Interviewer: The target is the protein export chaperone SecB from Bacteroides: MERKAIVSKFRLKNYVIDKSIFDYNGEEVSSERNIGFDVKGLIKKDNLFELTLITKIVDENKALKIFVQVVATYEFSSDITQKTLSDMFYKNAPAIIFPYVRAYVSSLTVLSGIDAVNIPTMNLTSIAEDLKENTKKEE

The starting minibinder is: SDEEIFGAVENGKGLVYKIKDAPETPEYIAVWAEVDQIAARLGQGAPEEDVEKLQARRAELEARALELQAQ

Predicted starting complex, target first:
């Protein structure tokens, strides 16, 4: 009788926020904001996946502009099925790192002496689709 | 330049959402915390069978969060 084999297939190895911009002009910050995302992926050798996620926030009054670039590296098992692997890259990688970006923005705004900007839960489906279109294999 | 970095998001071009801050109600905070816990679990390397369960639970919680955000 085959026993359930549970093997870790995909995990965050490390990340870095290697660029951020905080630009506040001293005016009233609107609670209504635009948040935009740029994403790209790189399937690397040695079973590594690299996500670059750029998050940009501008409030309606244009009083506050925030840019955060995170570069996250994930490792994955070579025995993952191709379907599961695609789901891991495009669906779970952004979902795993997004809480870190949210925490960074909240801390950055509070520590800068203004009201916290707390990014709400967002439907990440469009981000996953863009990531799929913007992912390349390293050769 | 400022416009090259922020112009598209200011003008709603591309992958852009118009949003408000996260609600501060106890239910929303609890949902939000559980979503973050699932993200952490997935990031630590969940077994493949647990991944599907975690993804389903995350989707359920995200749908609830979106409902709470609309109130």
């Amino acid at each position: 009788m085959e026993r359930k084999a549970i093997v870790s297939k995909f995990r965050l190895k490390n990340y870095v926020i290697d660029k951020s911009i905080f630009d506040y002009n001293g005016e009233e910050v609107s609670s209504e904001r635009n948040i935009g995302f740029d994403v790209k992926g790189l399937i690397k050798k040695d079973n590594l996946f690299e996500l670059t996620l750029i998050t940009k926030i501008v409030d309606e009054n244009k009083a506050l502009k925030i840019f955060v670039q995170v570069v996250a590296t994930y490792e994955f098992s070579s025995d993952i099925t191709q379907k599961t692997l695609s789901d891991m890259f495009y669906k779970n990688a952004p979902a795993i790192i997004f809480p870190y970006v949210r925490a960074y923005v909240s801390s950055l705004t509070v520590l800068s002496g203004i009201d916290a900007v707390n990014i709400p839960t967002m439907n990440l489906t469009s981000i996953a689709e863009d990531l799929k279109e913007n992912t390349k294999k390293e050769e | 330049s400022d416009e090259e970095i922020f112009g598209a998001v200011e003008n709603g071009k591309g992958l852009v959402y118009k949003i408000k801050d996260a609600p501060e109600t106890p239910e929303y905070i609890a949902v939000w915390a559980e979503v973050d816990q699932i993200a952490a679990r997935l990031g630590q390397g969940a077994p493949e069978e647990d991944v599907e369960k975690l993804q389903a639970r995350r989707a359920e919680l995200e749908a609830r969060a979106l409902e709470l955000q609309a109130q």

Designer: Every structure and outcome here comes from prediction rather than measurement.

Interviewer: What does the binder replacement A22K do?

Designer: It underperforms the start by a wide margin in silico. This loop alanine rests against target N118 and P120 and shares a backbone hydrogen bond with N118. Lysine holds no steady contact, and neighbouring binder D21 also loses its bond to N118. The spot is probably too tight for a long, charged side chain.

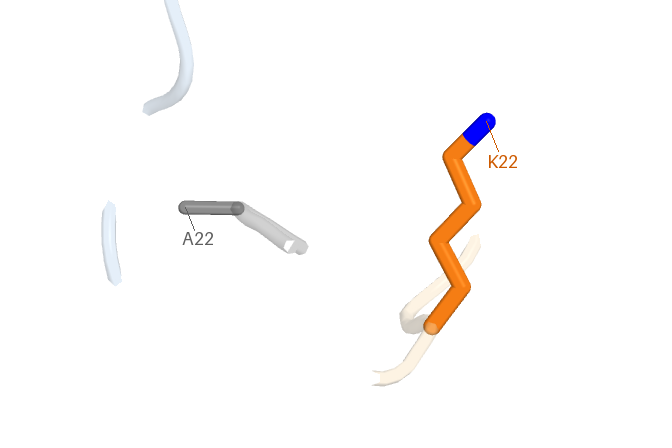
A22K, with the old binder overlaid on the new pose, the old side chain gray and the new one orange; target residues, blue in close-ups, are too distant to appear. These views use one predicted model apiece and draw its polar contacts as dashes; the description keeps to bonds found in a majority of the models.

Interviewer: And A22I at the same position?

Designer: That also underperforms heavily in silico. Isoleucine still touches target N118 and P120, but the backbone bond disappears. Both replacements suggest that the loop needs a small residue to approach closely, so alanine stays.

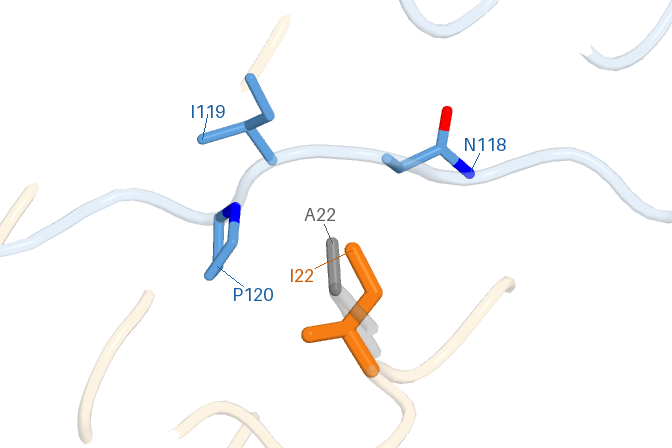
A22I beside target N118, I119 and P120.

Interviewer: How does E48A fare, in the third helix?

Designer: In silico, it underperforms. Glutamate contacts target K9 and hydrogen-bonds to T84, whereas alanine touches only target I6. Binder V51 also parts from target M88. A polar side chain may help anchor this end of the helix.

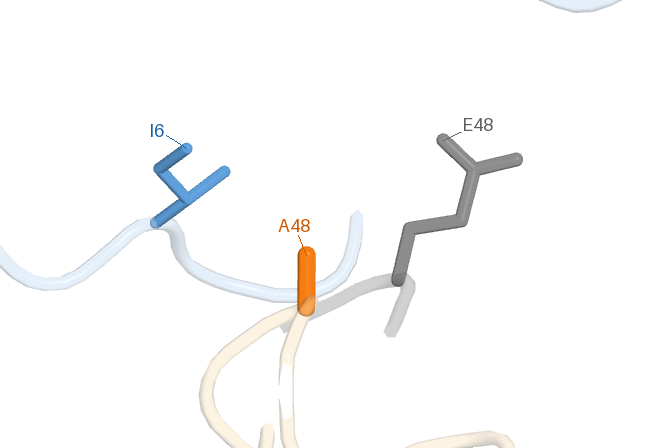
E48A near target I6, with the old binder overlaid on the new pose.

Interviewer: What about Q44H, in the second helix?

Designer: The variant comes out level in silico and is not kept. Glutamine only grazes target S8 and R11, and histidine grazes R11 alone. A few contacts drop away elsewhere, but the position appears peripheral.

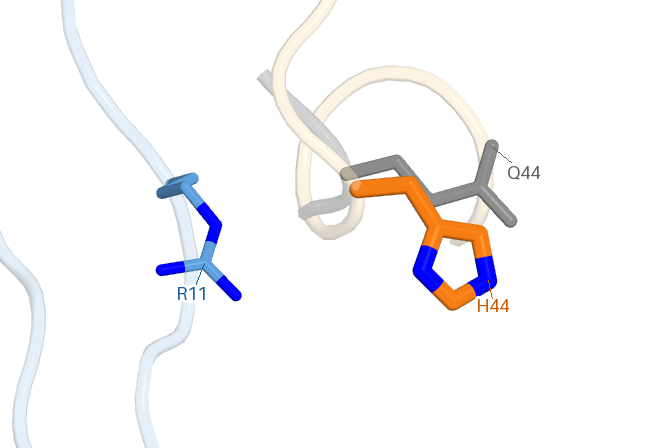
Q44H beside target R11.

Interviewer: And A46M, in the loop that follows?

Designer: It makes no appreciable difference in silico, so alanine remains. Glancing contacts with target S8, K9 and F10 give way to equally light ones with I6, V7 and S8. The longer hydrophobic side chain apparently finds no pocket to fill.

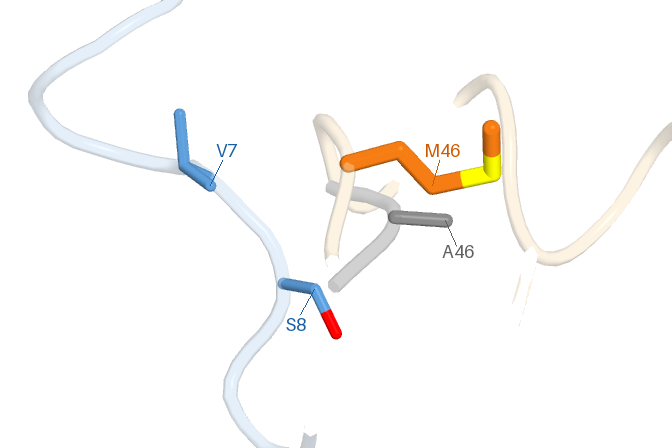
A46M near target V7 and S8.

Interviewer: What happens with Q69R, near the binder's end?

Designer: It underperforms in silico. Both side chains lie against target P120, but only glutamine hydrogen-bonds to the backbone of target T121. Binder D21 and A22 also lose their bonds to target N118, so the longer arginine may disturb the loop bound nearby.

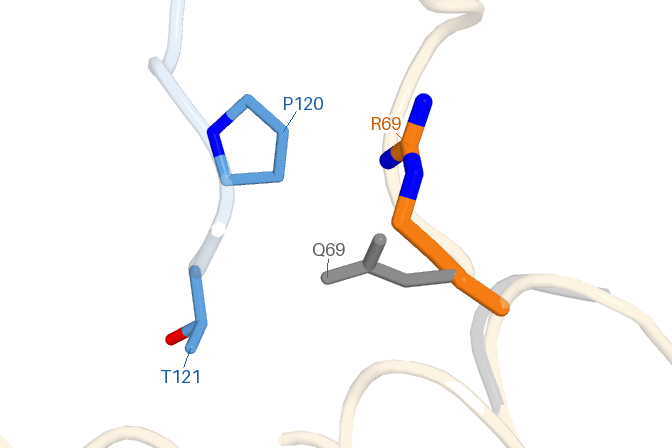
Q69R beside target P120 and T121.

Interviewer: What comes of A39V, in the second helix?

Designer: This variant underperforms sharply in silico. Alanine sits against target P99, and valine reaches I96 as well. However, binder D36 loses its contact with target P99 and its salt bridge to R102. The branched side chain plausibly wedges the helix away, costing more than the added hydrophobic contact provides.

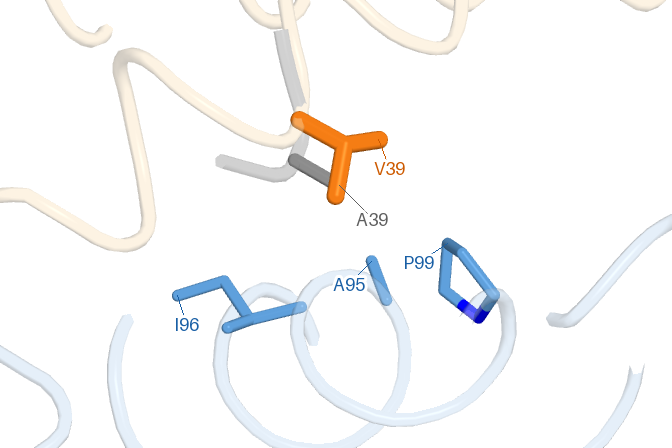
A39V with target A95, I96 and P99.

Interviewer: How about E10D, in the first helix?

Designer: It underperforms by a long way in silico. Glutamate lies against target V58, forms a salt bridge with K65 and bonds through its backbone to N34. Aspartate sustains none of these. It has the same charge but is one carbon shorter, so reach seems to matter.

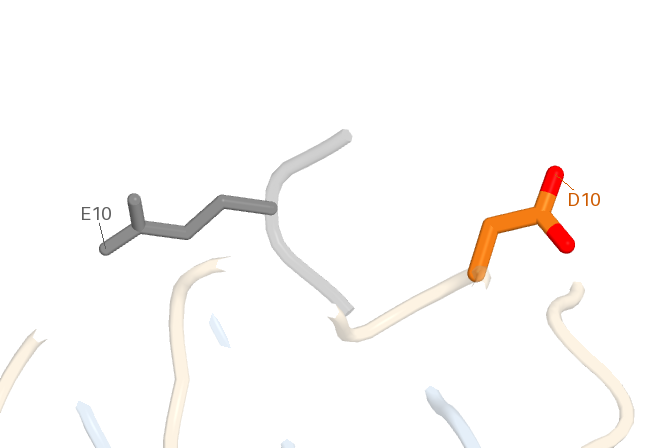
E10D, with the old binder overlaid on the new pose and no target residue near enough to draw.

Interviewer: And F6I, one helical turn away?

Designer: In silico, it greatly underperforms. Phenylalanine nestles among target V58, K65, I66 and F67. Isoleucine keeps only K65 of those and meets target I21 and D23, while binder D2 and I5 pick up target K19. That suggests the helix slips without the aromatic ring.

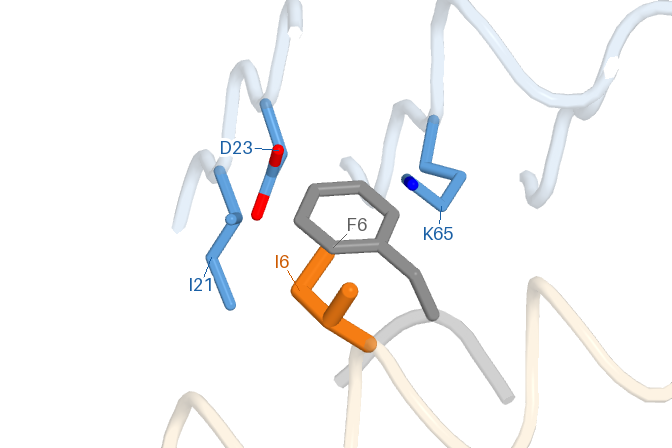
F6I with target I21, D23 and K65, the old binder overlaid on the new pose.

Interviewer: What does F6K do there?

Designer: It too underperforms severely in silico. Lysine makes no lasting contact, and binder I5 and V9 lose their backbone bonds to target K56 and N34, respectively. A flexible, charged side chain is probably a poor match for this largely hydrophobic patch.

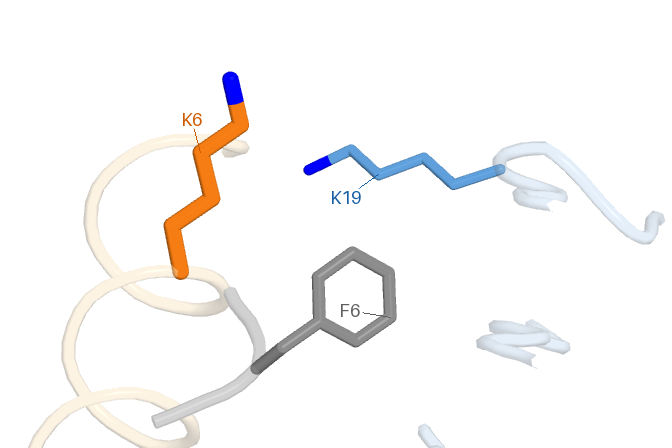
F6K near target K19, with the old binder overlaid on the new pose.

Interviewer: Back in the second helix, what about A39D?

Designer: The variant strongly underperforms in silico. Aspartate still touches target P99, but binder D21 and A22 lose their bonds to target N118. The local contact doesn't explain that distant change. Taken with valine, it suggests there is little room here for anything beyond alanine.

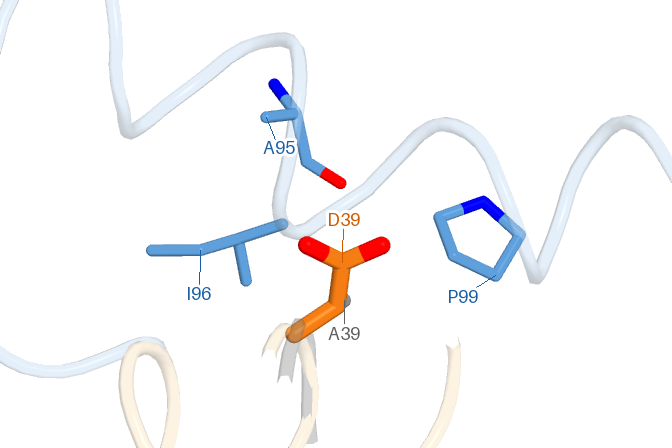
A39D with target A95, I96 and P99.

Interviewer: How does P47S do, just before the third helix?

Designer: It outperforms the start in silico and becomes the working design. Proline touches target I6, while serine has no steady partner, so the contacts don't account for the gain. A less constrained loop is one possibility.

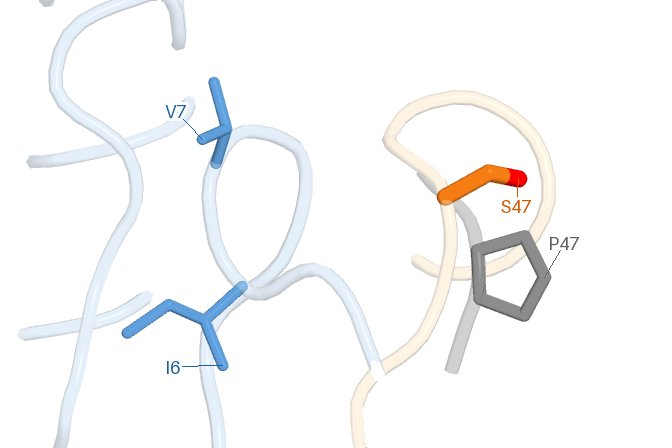
P47S near target I6 and V7.

Interviewer: On that background, what does D2E do?

Designer: It ties with the working design in silico and is left out. Either acid in this first-helix position forms a salt bridge with target K65 and sits near the like charge of target D23. The extra length seems to alter neither the attraction nor the repulsion.

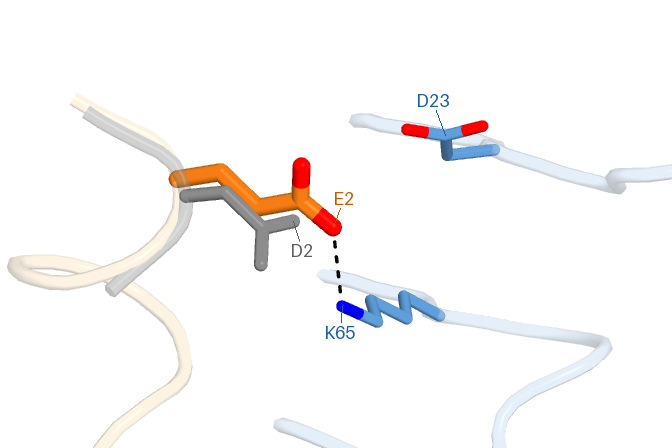
D2E beside target D23 and K65.

Interviewer: And F6W?

Designer: The two are about even in silico, so phenylalanine stays. Tryptophan retains target V58, K65, I66 and F67, trading K56 for I21, while binder I5 loses target I21. Set beside isoleucine and lysine, this points to a preference for a broad aromatic face, with no evident reward for a larger one.

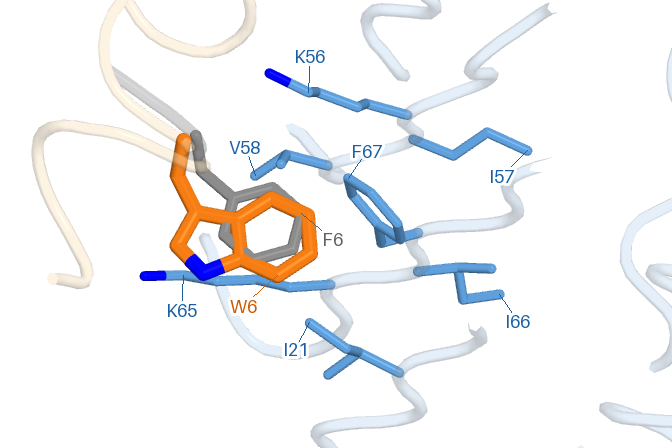
F6W among target I21, K56, I57, V58, K65, I66 and F67.

Interviewer: What about V16L, in the binder's strand?

Designer: It underperforms the working design in silico. Both residues contact target N34, but binder V9 loses target I35 and binder I19 loses target M122. Valine branches next to the backbone, which favors strands, so it may better support the pairing with the target's backbone from R33 to F37.

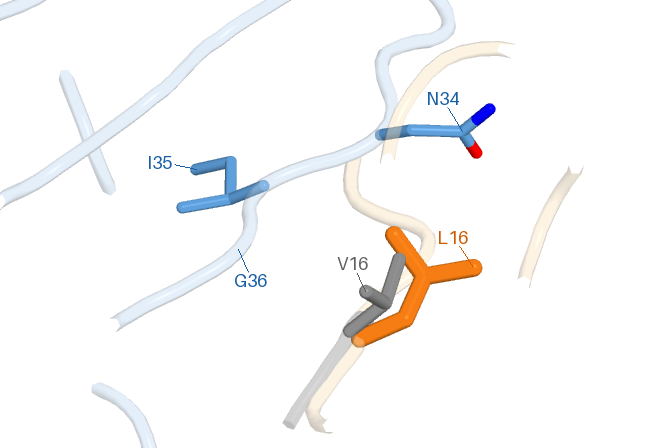
V16L alongside target N34, I35 and G36.

Interviewer: What happens with D21N, in the loop after that strand?

Designer: In silico, this variant outperforms the working design, and the replacement joins P47S. Aspartate forms a salt bridge with target R33 and bonds to the backbone of N118. Asparagine hydrogen-bonds to R33 instead, keeps the N118 bond, settles against that residue and adds a bond to the backbone of target A116. Its amide can donate hydrogen bonds as well as accept them, which likely suits this exposed backbone.

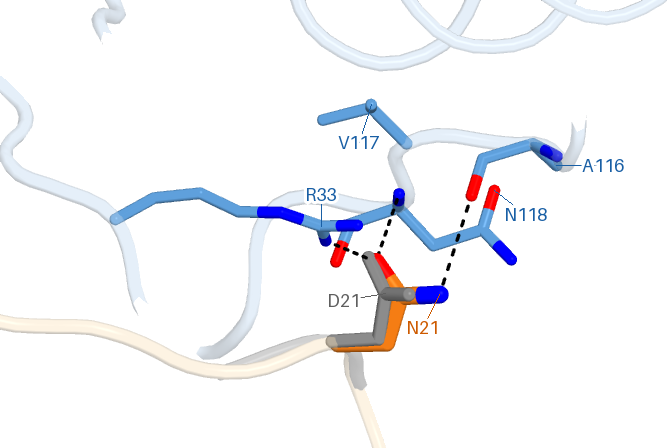
D21N with target R33, A116, V117 and N118.

Interviewer: And W32M, in the second helix?

Designer: It outperforms the working design in silico and is carried forward. Tryptophan leans on target R102, whereas methionine lies against T121. Binder Y17 gains a bond to the backbone of target N123, although binder Y28 and E62 lose contacts with T121. The slimmer, flexible side chain may fit more easily, but these mixed changes leave the cause uncertain.

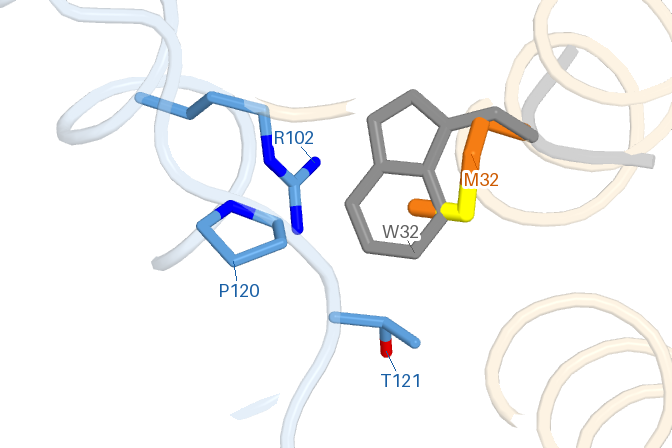
W32M with target R102, P120 and T121.

Interviewer: How does R58M fare, in the third helix?

Designer: It roughly matches the working design in silico, so arginine stays. Arginine hydrogen-bonds to target N92 and rests on A95, while methionine merely brushes A95. Those contacts appear to contribute little on balance.

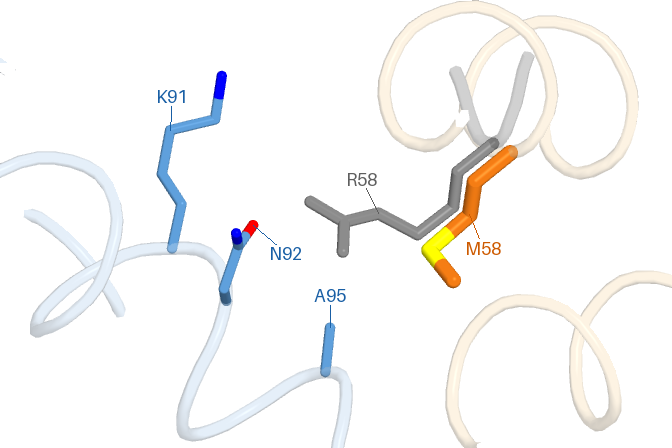
R58M near target K91, N92 and A95.

Interviewer: Which design is best overall?

Designer: The one combining P47S, D21N and W32M, which far outperforms the start in silico and has a confidently predicted interface: SDEEIFGAVENGKGLVYKIKNAPETPEYIAVMAEVDQIAARLGQGASEEDVEKLQARRAELEARALELQAQ

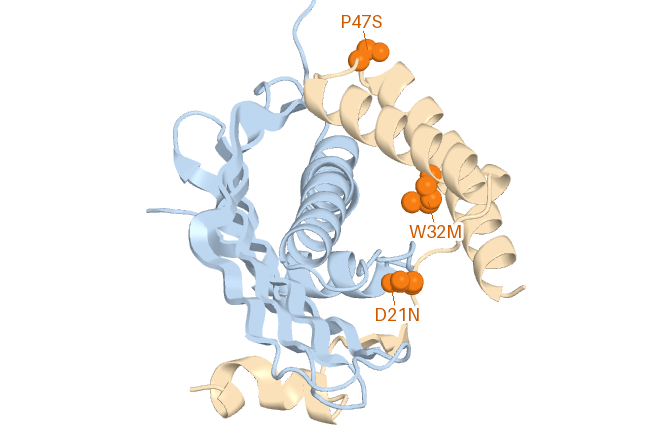
The final complex, with the target pale blue, the binder pale orange and the side chains changed by P47S, D21N and W32M as orange spheres.

Interviewer: So what does this target want from a binder?

Designer: The predictions favor an aromatic residue at binder position 6, against target V58, K65, I66 and F67, and a glutamate at 10, long enough to reach target K65. Binder L15, Y17 and I19 pair with the target's backbone from R33 to F37, with valine preferred over leucine at 16.

Along target A116 to T121, they favor close approach and backbone hydrogen bonds, with asparagine at binder position 21, alanine at 22 and glutamine at 69, plus methionine at 32 against target T121. Elsewhere on the binder, glutamate at 48 supplies a hydrogen bond to target T84, and serine is preferred to proline at 47. Positions 2, 44, 46 and 58 tolerate the replacements tried.

The changes to avoid, for predicted binding, are enlarging the binder's alanines at 22 and 39, removing the ring at 6, shortening the glutamates at 10 and 48, and putting arginine at 69.